User: How does this antibody Fv sit on its target, an HTH merR-type domain-containing protein from Gammaproteobacteria?

Target: MTDQLFKESENSYYDFFKKVKVGIHEVSDITNVPARKIRYWQDKGYIEASSGNSNTRQYDLFNVKKIVLIKELLDDGHTLEGASRKVDNRINTLKEVFDLVIPAELKP

Starting design: VH: EVQLQESGPSLVKPSQTLSLTCSVTGDSLSVVILSWIRKFPGNKLEYMGYIIDDIFIYYHPSLKSRISITRDTSKNQYYLQLNSVTTEDTATYYCASNLNDVWGAGTTVTVSS VL: DIVLTQSPATLSVTPGDSVSLSCRASQSVSKYLHWYQQKSHESPRLLIKYASTLESGIPSRFSGSGSGTDFTLSINSVETEDFGMYFCQQYRGPLMTFGGGTKLEIK

The predicted pose of the binder on its target:
Amino acid sequence: MTDQLFKESENSYYDFFKKVKVGIHEVSDITNVPARKIRYWQDKGYIEASSGNSNTRQYDLFNVKKIVLIKELLDDGHTLEGASRKVDNRINTLKEVFDLVIPAELKP
Amino acid sequence: EVQLQESGPSLVKPSQTLSLTCSVTGDSLSVVILSWIRKFPGNKLEYMGYIIDDIFIYYHPSLKSRISITRDTSKNQYYLQLNSVTTEDTATYYCASNLNDVWGAGTTVTVSS
Amino acid sequence: DIVLTQSPATLSVTPGDSVSLSCRASQSVSKYLHWYQQKSHESPRLLIKYASTLESGIPSRFSGSGSGTDFTLSINSVETEDFGMYFCQQYRGPLMTFGGGTKLEIK
């Protein structure tokens, strides 16, 4: 029992990233990006909320990771447009990798 | 685009720890998986383990008790640590990016007294 | 563990011959199988991804086929630069494994 539970929890990272959702103020606290900037990035199309409307938007952990990476690239001198594109490519690759290396019985 | 280069000692004594570095240059953000693979004398390849971003690390079961794979994103470097080496750990060690579309040149490590 | 068995272990051919290399998996890996070439003193080079997709920059004389447990790498009209080791590797995960390799050598 215990060994099987550990195996299942180890292989549920994709589900964790998709199913944990937080609001914009929690995202701002986690990422140290002001909520105003997060809204601006979203309004420009660089970030898409996972669900909700403009005042109830929720963000999964893929979105949170994207925001962190964009901030890091901006701090390194990239433009917002360039940073967003690089980060989109990385997040899409990460999602594909989770589909490949996580056993099918543990995927949502 | 992306280049990988392994570095570390070429000779390690039995019972010591082997420590290798994989340095990533070029488009380092494109590296989502970093794998460590070794080739033994006799041309056998072993997938030692891999790290996916900062999220998931997998180790070959036979190595799990003595292997560590880590990364430092600020330096664009990945690390392999293999404890308690024996002469049977003599191999050429490679790092490879993603699902192994880019490989480093490899570094040969001999474990000998 | 998924074991990949490659055959033959050694294949001796003359340039211009066409050859097929076999990789058999102990359980289904679907199409999650790569083929690599490794020439002497070089790093492995990805030839075929996802069982049958030719990697960019690889000559069209290389092709891959199969799914599930039986996979084939074909080289149509072997050239002198093709001699070396060939490996299959499954990536259905989480444990990724290599086959034992086939040595392609000049007859």
């Amino acid at each position: 029992m215990t060994d099987q539970l550990f195996k299942e929890s180890e292989n549920s990272y994709y589900d964790f990233f998709k199913k944990v959702k937080v609001g914009i103020h929690e995202v701002s606290d986690i990422t140290n990006v002001p909520a105003r900037k997060i809204r601006y990035w979203q309004d420009k199309g660089y970030i898409e909320a996972s669900s909700g409307n403009s005042n109830t938007r929720q963000y999964d952990l893929f979105n949170v990771k994207k925001i962190v990476l964009i901030k890091e690239l901006l701090d390194d001198g990239h433009t917002l447009e360039g940073a967003s594109r690089k980060v989109d490519n990385r997040i899409n690759t990460l999602k594909e990798v989770f589909d490949l290396v996580i056993p099918a019985e543990l995927k949502p | 685009e992306v280049q990988l280069q392994e570095s570390g000692p070429s000779l390690v004594k039995p019972s010591q720890t082997l420590s290798l570095t994989c340095s990533v240059t070029g488009d380092s953000l494109s590296v989502v998986i970093l794998s460590w693979i070794r080739k033994f004398p006799g041309n056998k390849l072993e997938y030692m383990g891999y790290i996916i971003d900062d999220i998931f690390i997998y180790y070959h079961p036979s190595l799990k008790s003595r292997i560590s794979i880590t990364r430092d994103t600020s330096k664009n470097q990945y690390y392999l640590q293999l404890n308690s080496v024996t002469t049977e750990d003599t191999a050429t060690y490679y790092c490879a990016s993603n699902l192994n579309d880019v490989w480093g040149a490899g570094t040969t490590v001999t474990v000998s007294s | 563990d998924i074991v990949l068995t490659q055959s033959p272990a050694t294949l001796s051919v003359t340039p211009g011959d066409s050859v097929s290399l076999s990789c058999r998996a102990s359980q289904s890996v679907s199409k999650y199988l790569h083929w690599y070439q490794q020439k002497s003193h070089e790093s492995p080079r990805l030839l075929i991804k996802y069982a049958s997709t030719l990697e960019s920059g690889i000559p069209s004389r290389f092709s891959g086929s199969g799914s599930g447990t039986d996979f084939t790498l074909s080289i149509n009209s072997v050239e002198t630069e093709d001699f070396g080791m060939y490996f299959c590797q499954q990536y259905r995960g989480p444990l990724m494994t290599f086959g034992g390799g086939t040595k392609l050598e000049i007859k």

Reply: Every structure and binding effect here is computed rather than measured. H: and L: mark the antibody's heavy and light chains, unprefixed residues are the target's, and numbering is sequential along each chain.

The site is mostly helical. H:D27 forms a salt bridge with K86, H:D53 with K65 and R90, and H:D54 with K65. H:L29 and H:V32 lie against R90, while H:I55 nestles among Y13, F17, L94 and F98. The light chain meets L100 and P103.

User: Classify H:D27->K, in CDR-H1, as predicted to enhance affinity, reduce it or be neutral.

Reply: Predicted affinity falls sharply, so the start remains the running best. The aspartate pairs with K86, whereas the lysine design cannot be placed reliably. Repulsion between the two lysines is a plausible cause.

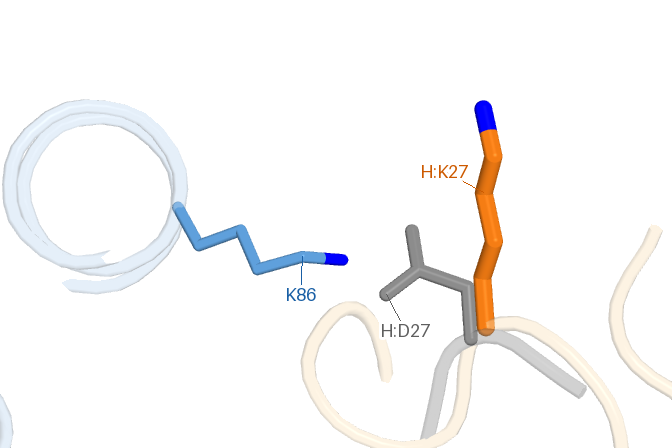
H:D27->K near K86, overlaid on the earlier pose, with the old side chain gray, the new one orange and the target blue. Throughout, dashed lines are the polar contacts of just the one model drawn; the text counts only contacts that most of the models share.

User: Claim: L:Y32->S, in CDR-L1, is predicted to bind better than the running best. Agree or disagree?

Reply: Disagree; it is predicted to bind worse and is dropped. Tyrosine rests against L100, while serine makes no lasting contact. In this setting, the ring probably provides useful cover for the hydrophobic leucine.

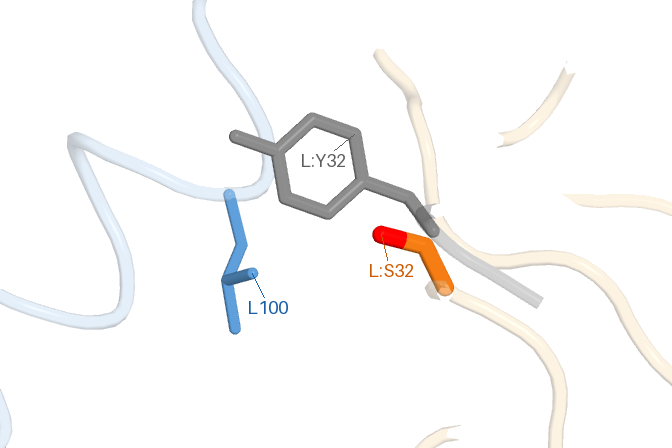
L:Y32->S beside L100.

User: Choose one label for L:R92->Y, in CDR-L3: beneficial, detrimental or neutral.

Reply: Strongly detrimental in the prediction, so arginine stays. It only grazes L100, V101 and A104, yet the tyrosine design has no dependable pose. Those faint contacts do not explain so large a loss.

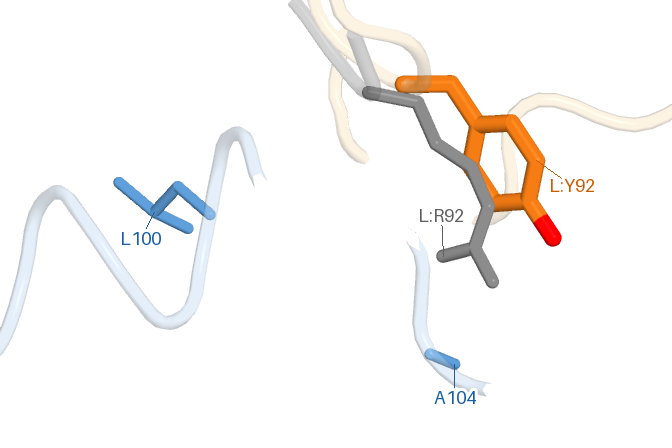
L:R92->Y overlaid on the earlier pose, near L100 and A104.

User: Is H:D54->A, in CDR-H2, expected to enhance affinity, reduce it or leave it alone?

Reply: It reduces expected affinity and is not kept. Alanine gives up the salt bridge to K65 and finds no stable partner. Nearby, contact with L94 passes from H:I55 to H:D53. The lost charge pairing is the likely cost.

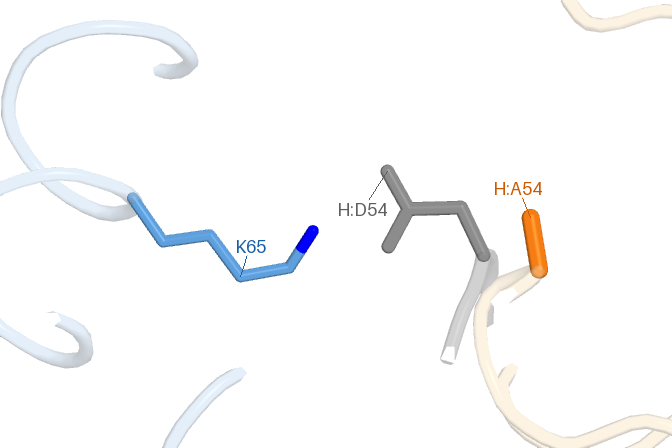
H:D54->A beside K65.

User: Suppose I claim H:L29->F, in CDR-H1, improves modelled binding. Do you agree?

Reply: I agree; modelled binding improves, and this becomes the running best. Leucine touches K86 and R90 and has a backbone hydrogen bond to R90. Phenylalanine preserves all that and also reaches L69, L73 and V87 as the pose shifts. The larger ring seems to fill a hydrophobic patch beyond leucine's reach.

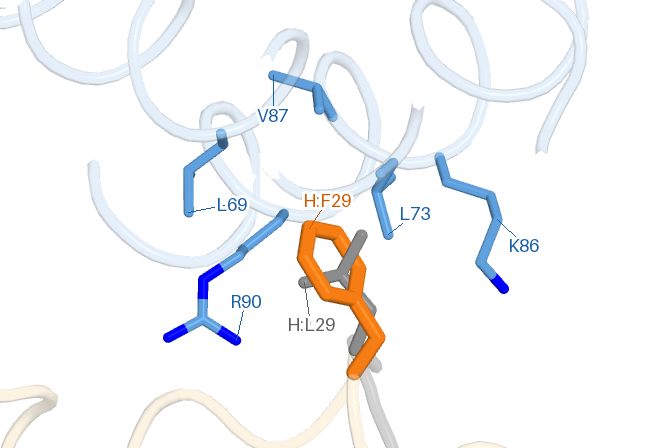
H:L29->F among L69, L73, K86, V87 and R90.

User: Beneficial, detrimental or neutral: H:I57->F + L:M96->R, in CDR-H2 and CDR-L3?

Reply: Detrimental, as computed; neither carries forward. H:I57 brushes M1, and phenylalanine holds no contact. L:M96 lies against V101, whereas arginine only skims L100. H:L99 gains E96, but H:I55 loses Y13, L94 and F98. Reduced hydrophobic packing may be responsible, though neither replacement can be blamed alone.

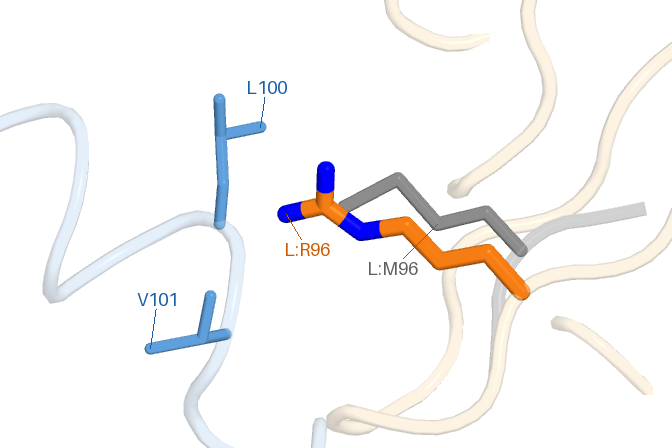
L:M96->R near L100 and V101.

User: How would you classify the predicted affinity effect of L:Y32->H?

Reply: Neutral, leaving the running best unchanged. Histidine lies against L100 just as tyrosine does. Given the serine result, this suggests either flat ring can supply the contact.

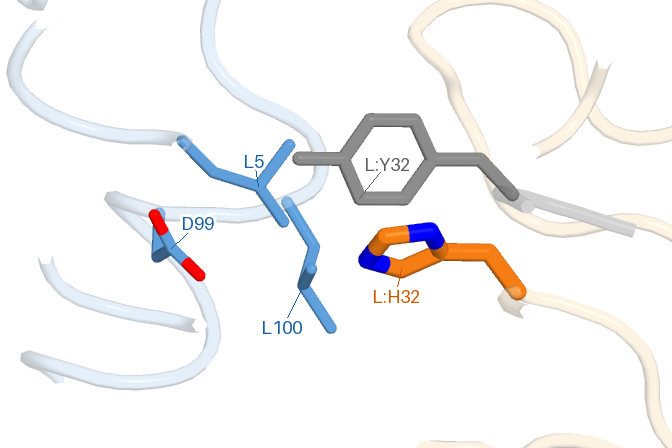
L:Y32->H with L5, D99 and L100.

User: Agree or disagree: L:Y91->F, in CDR-L3, beats the running best in predicted binding.

Reply: Disagree; the prediction is about equal, and tyrosine stays. In the running best it only grazes L100 and V101, while phenylalanine settles against L100. Hydrogen bonds also appear from L:Y50 to E96 and from the H:I55 backbone to Y13. Why these gains bring no benefit is unclear.

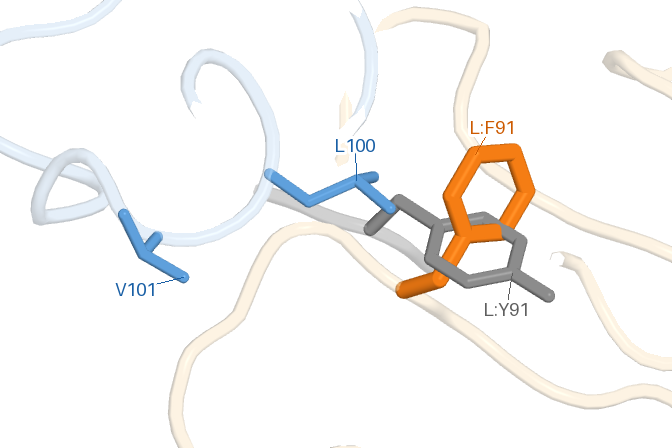
L:Y91->F beside L100 and V101.

User: Which label fits L:G93->Y, in the same loop: beneficial, detrimental or neutral?

Reply: Neutral by prediction, so glycine remains. Its glancing contacts with V101 and P103 give way to tyrosine packing against A104. Alanine may offer too little surface for the ring to add much.

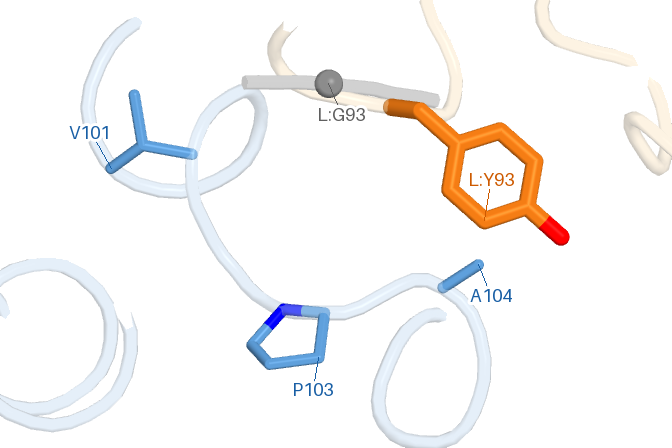
L:G93->Y near V101, P103 and A104.

User: Classify L:Y91->L + L:M96->W, both in CDR-L3, by computed affinity.

Reply: Affinity-enhancing in the computation; both join H:F29 in the running best. Leucine turns a marginal contact with L100 into real packing, and tryptophan leans on L100 where methionine meets V101. H:L99 and L:Y50 also settle against E96, the latter with a hydrogen bond. Enclosing L100 in nonpolar side chains plausibly helps, but the credit belongs to the pair.

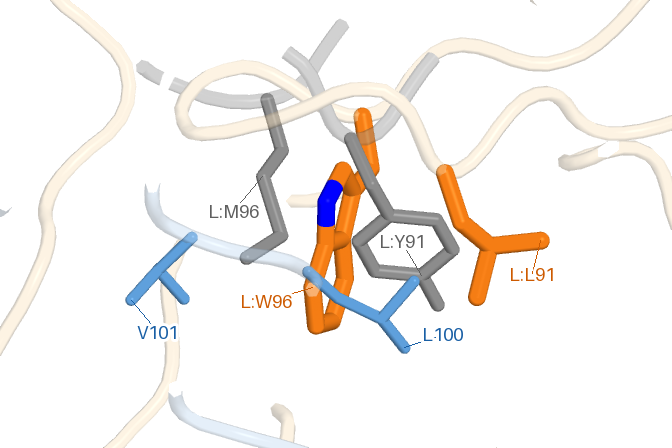
L:Y91->L + L:M96->W with L100 and V101.

User: Claim: L:Y50->L + L:W96->Y, in CDR-L2 and CDR-L3, gives a better predicted binder. Agree?

Reply: Disagree; predicted binding is worse, and both are discarded. L:Y50's hydrogen bond and packing with E96 give way to a leucine that merely brushes L100. At L:96, packing against L100 becomes a hydrogen bond to its backbone. H:L99 loses E96 and V97, and L:L91 loses L100. New packing elsewhere against K65, V101 and K107 apparently cannot compensate, and the two replacements' effects are not separable.

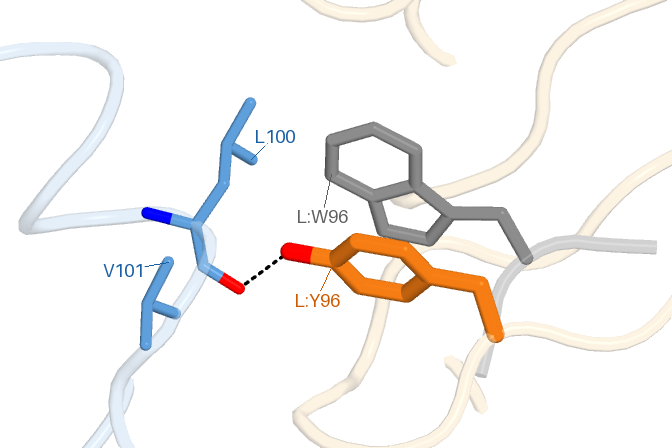
L:W96->Y beside L100 and V101.

User: Pick a label for H:D27->E: beneficial, detrimental or neutral.

Reply: Neutral, as modelled, and aspartate is retained. The longer glutamate keeps the charge but loses the K86 salt bridge. That bridge thus looks dispensable, and the earlier lysine result more likely reflects the added positive charge.

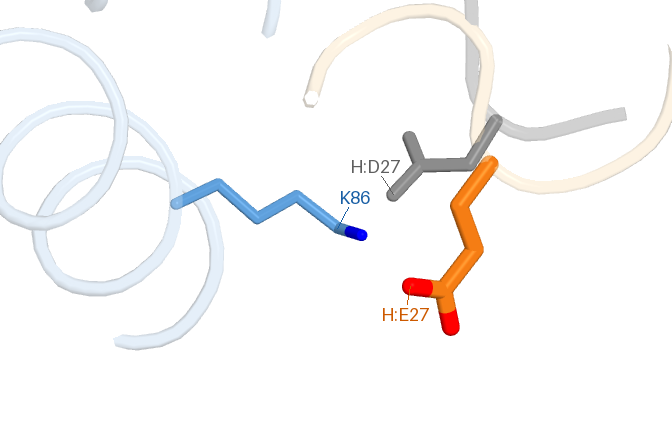
H:D27->E near K86.

User: Does H:V32->L, in CDR-H1, raise, lower or preserve predicted affinity?

Reply: It lowers predicted affinity, so valine stays. Both side chains contact R90, T93 and L94, but with leucine, H:L99 loses its hold on V97. The extra bulk may disturb the fit along the helix.

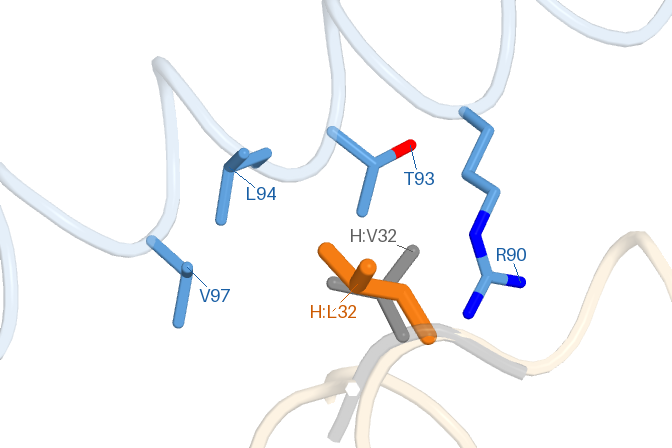
H:V32->L with R90, T93, L94 and V97.

User: Would you agree that L:Y32->S + L:R92->E is expected to bind better than the running best?

Reply: No; expected binding is about equal, and the pair is not adopted. L:Y32 covers L100 and hydrogen-bonds to K107, while serine only skims L100. L:R92 now lies against A104 and forms a salt bridge with E105, while glutamate just brushes L100, A104 and K107. L:Y50 picks up L100, perhaps compensating. Since the background differs from the earlier serine design, this does not show that glutamate rescues serine.

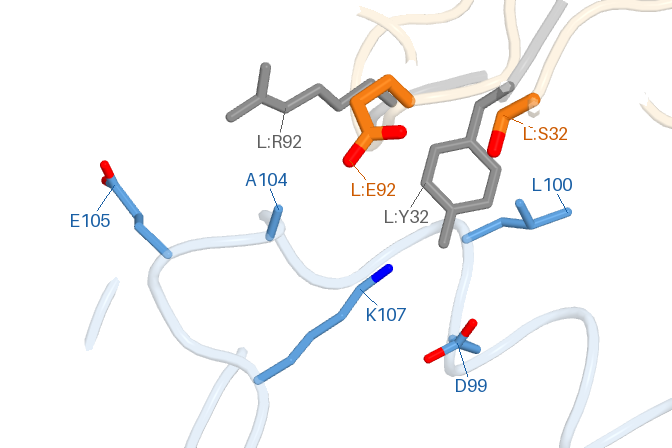
L:Y32->S + L:R92->E near D99, L100, A104, E105 and K107.

User: Is H:L99->Q + L:G93->V, in CDR-H3 and CDR-L3, beneficial, detrimental or neutral?

Reply: The prediction is detrimental, so the running best stands. H:L99 spans E96, V97 and L100, whereas glutamine offers only a hydrogen bond to E96. L:G93 shares a backbone-to-backbone hydrogen bond with L100; valine loses it and grazes A104 and K107. The H:D54 bridge to K65 also goes, as does packing of L:Y50 on E96 and L:R92 on A104. Added polarity, a less flexible loop or both could be responsible.

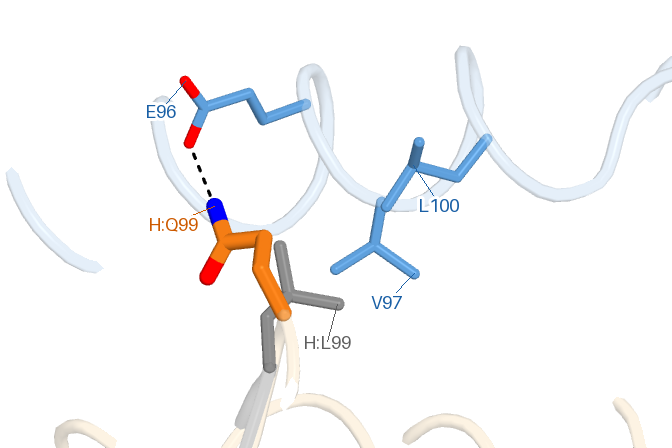
H:L99->Q beside E96, V97 and L100.

User: Which design is best overall, and what does this target want from a binder?

Reply: The best carries H:L29->F + L:Y91->L + L:M96->W. It is predicted to bind far better than the start, with moderate confidence in the modelled interface.

Final design: VH: EVQLQESGPSLVKPSQTLSLTCSVTGDSFSVVILSWIRKFPGNKLEYMGYIIDDIFIYYHPSLKSRISITRDTSKNQYYLQLNSVTTEDTATYYCASNLNDVWGAGTTVTVSS VL: DIVLTQSPATLSVTPGDSVSLSCRASQSVSKYLHWYQQKSHESPRLLIKYASTLESGIPSRFSGSGSGTDFTLSINSVETEDFGMYFCQQLRGPLWTFGGGTKLEIK

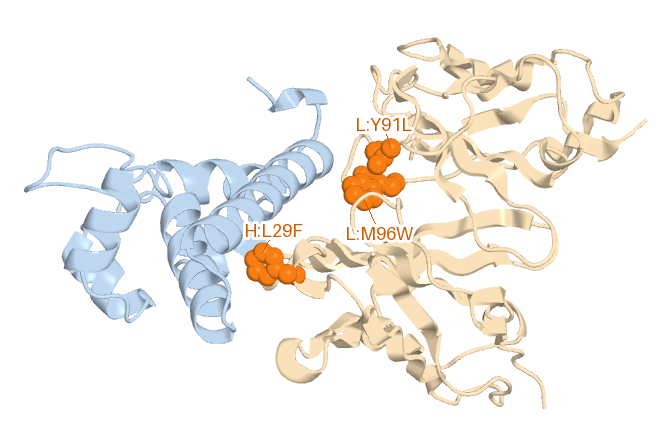
The final complex, with the target pale blue, the binder pale orange and side chains that differ from the start as orange spheres.

The predictions favor hydrophobic coverage in two places: phenylalanine at H:29 reaching L69, L73 and V87, and L:L91 together with L:W96 around L100. They also favor a compact valine at H:32 and an acidic H:54 facing K65. Nonpolar H:I55 and H:L99, the hydrogen-bonding L:Y50 and the backbone of L:G93 support the interface, though their individual worth is not established. L:32 accepts tyrosine or histidine.

They argue against lysine at H:27, leucine at H:32, alanine at H:54 and tyrosine at L:92, and serine at L:32 is risky depending on context. Combinations that strip packing from H:I55 or H:L99 also fare worse in the predictions, even when new contacts appear elsewhere.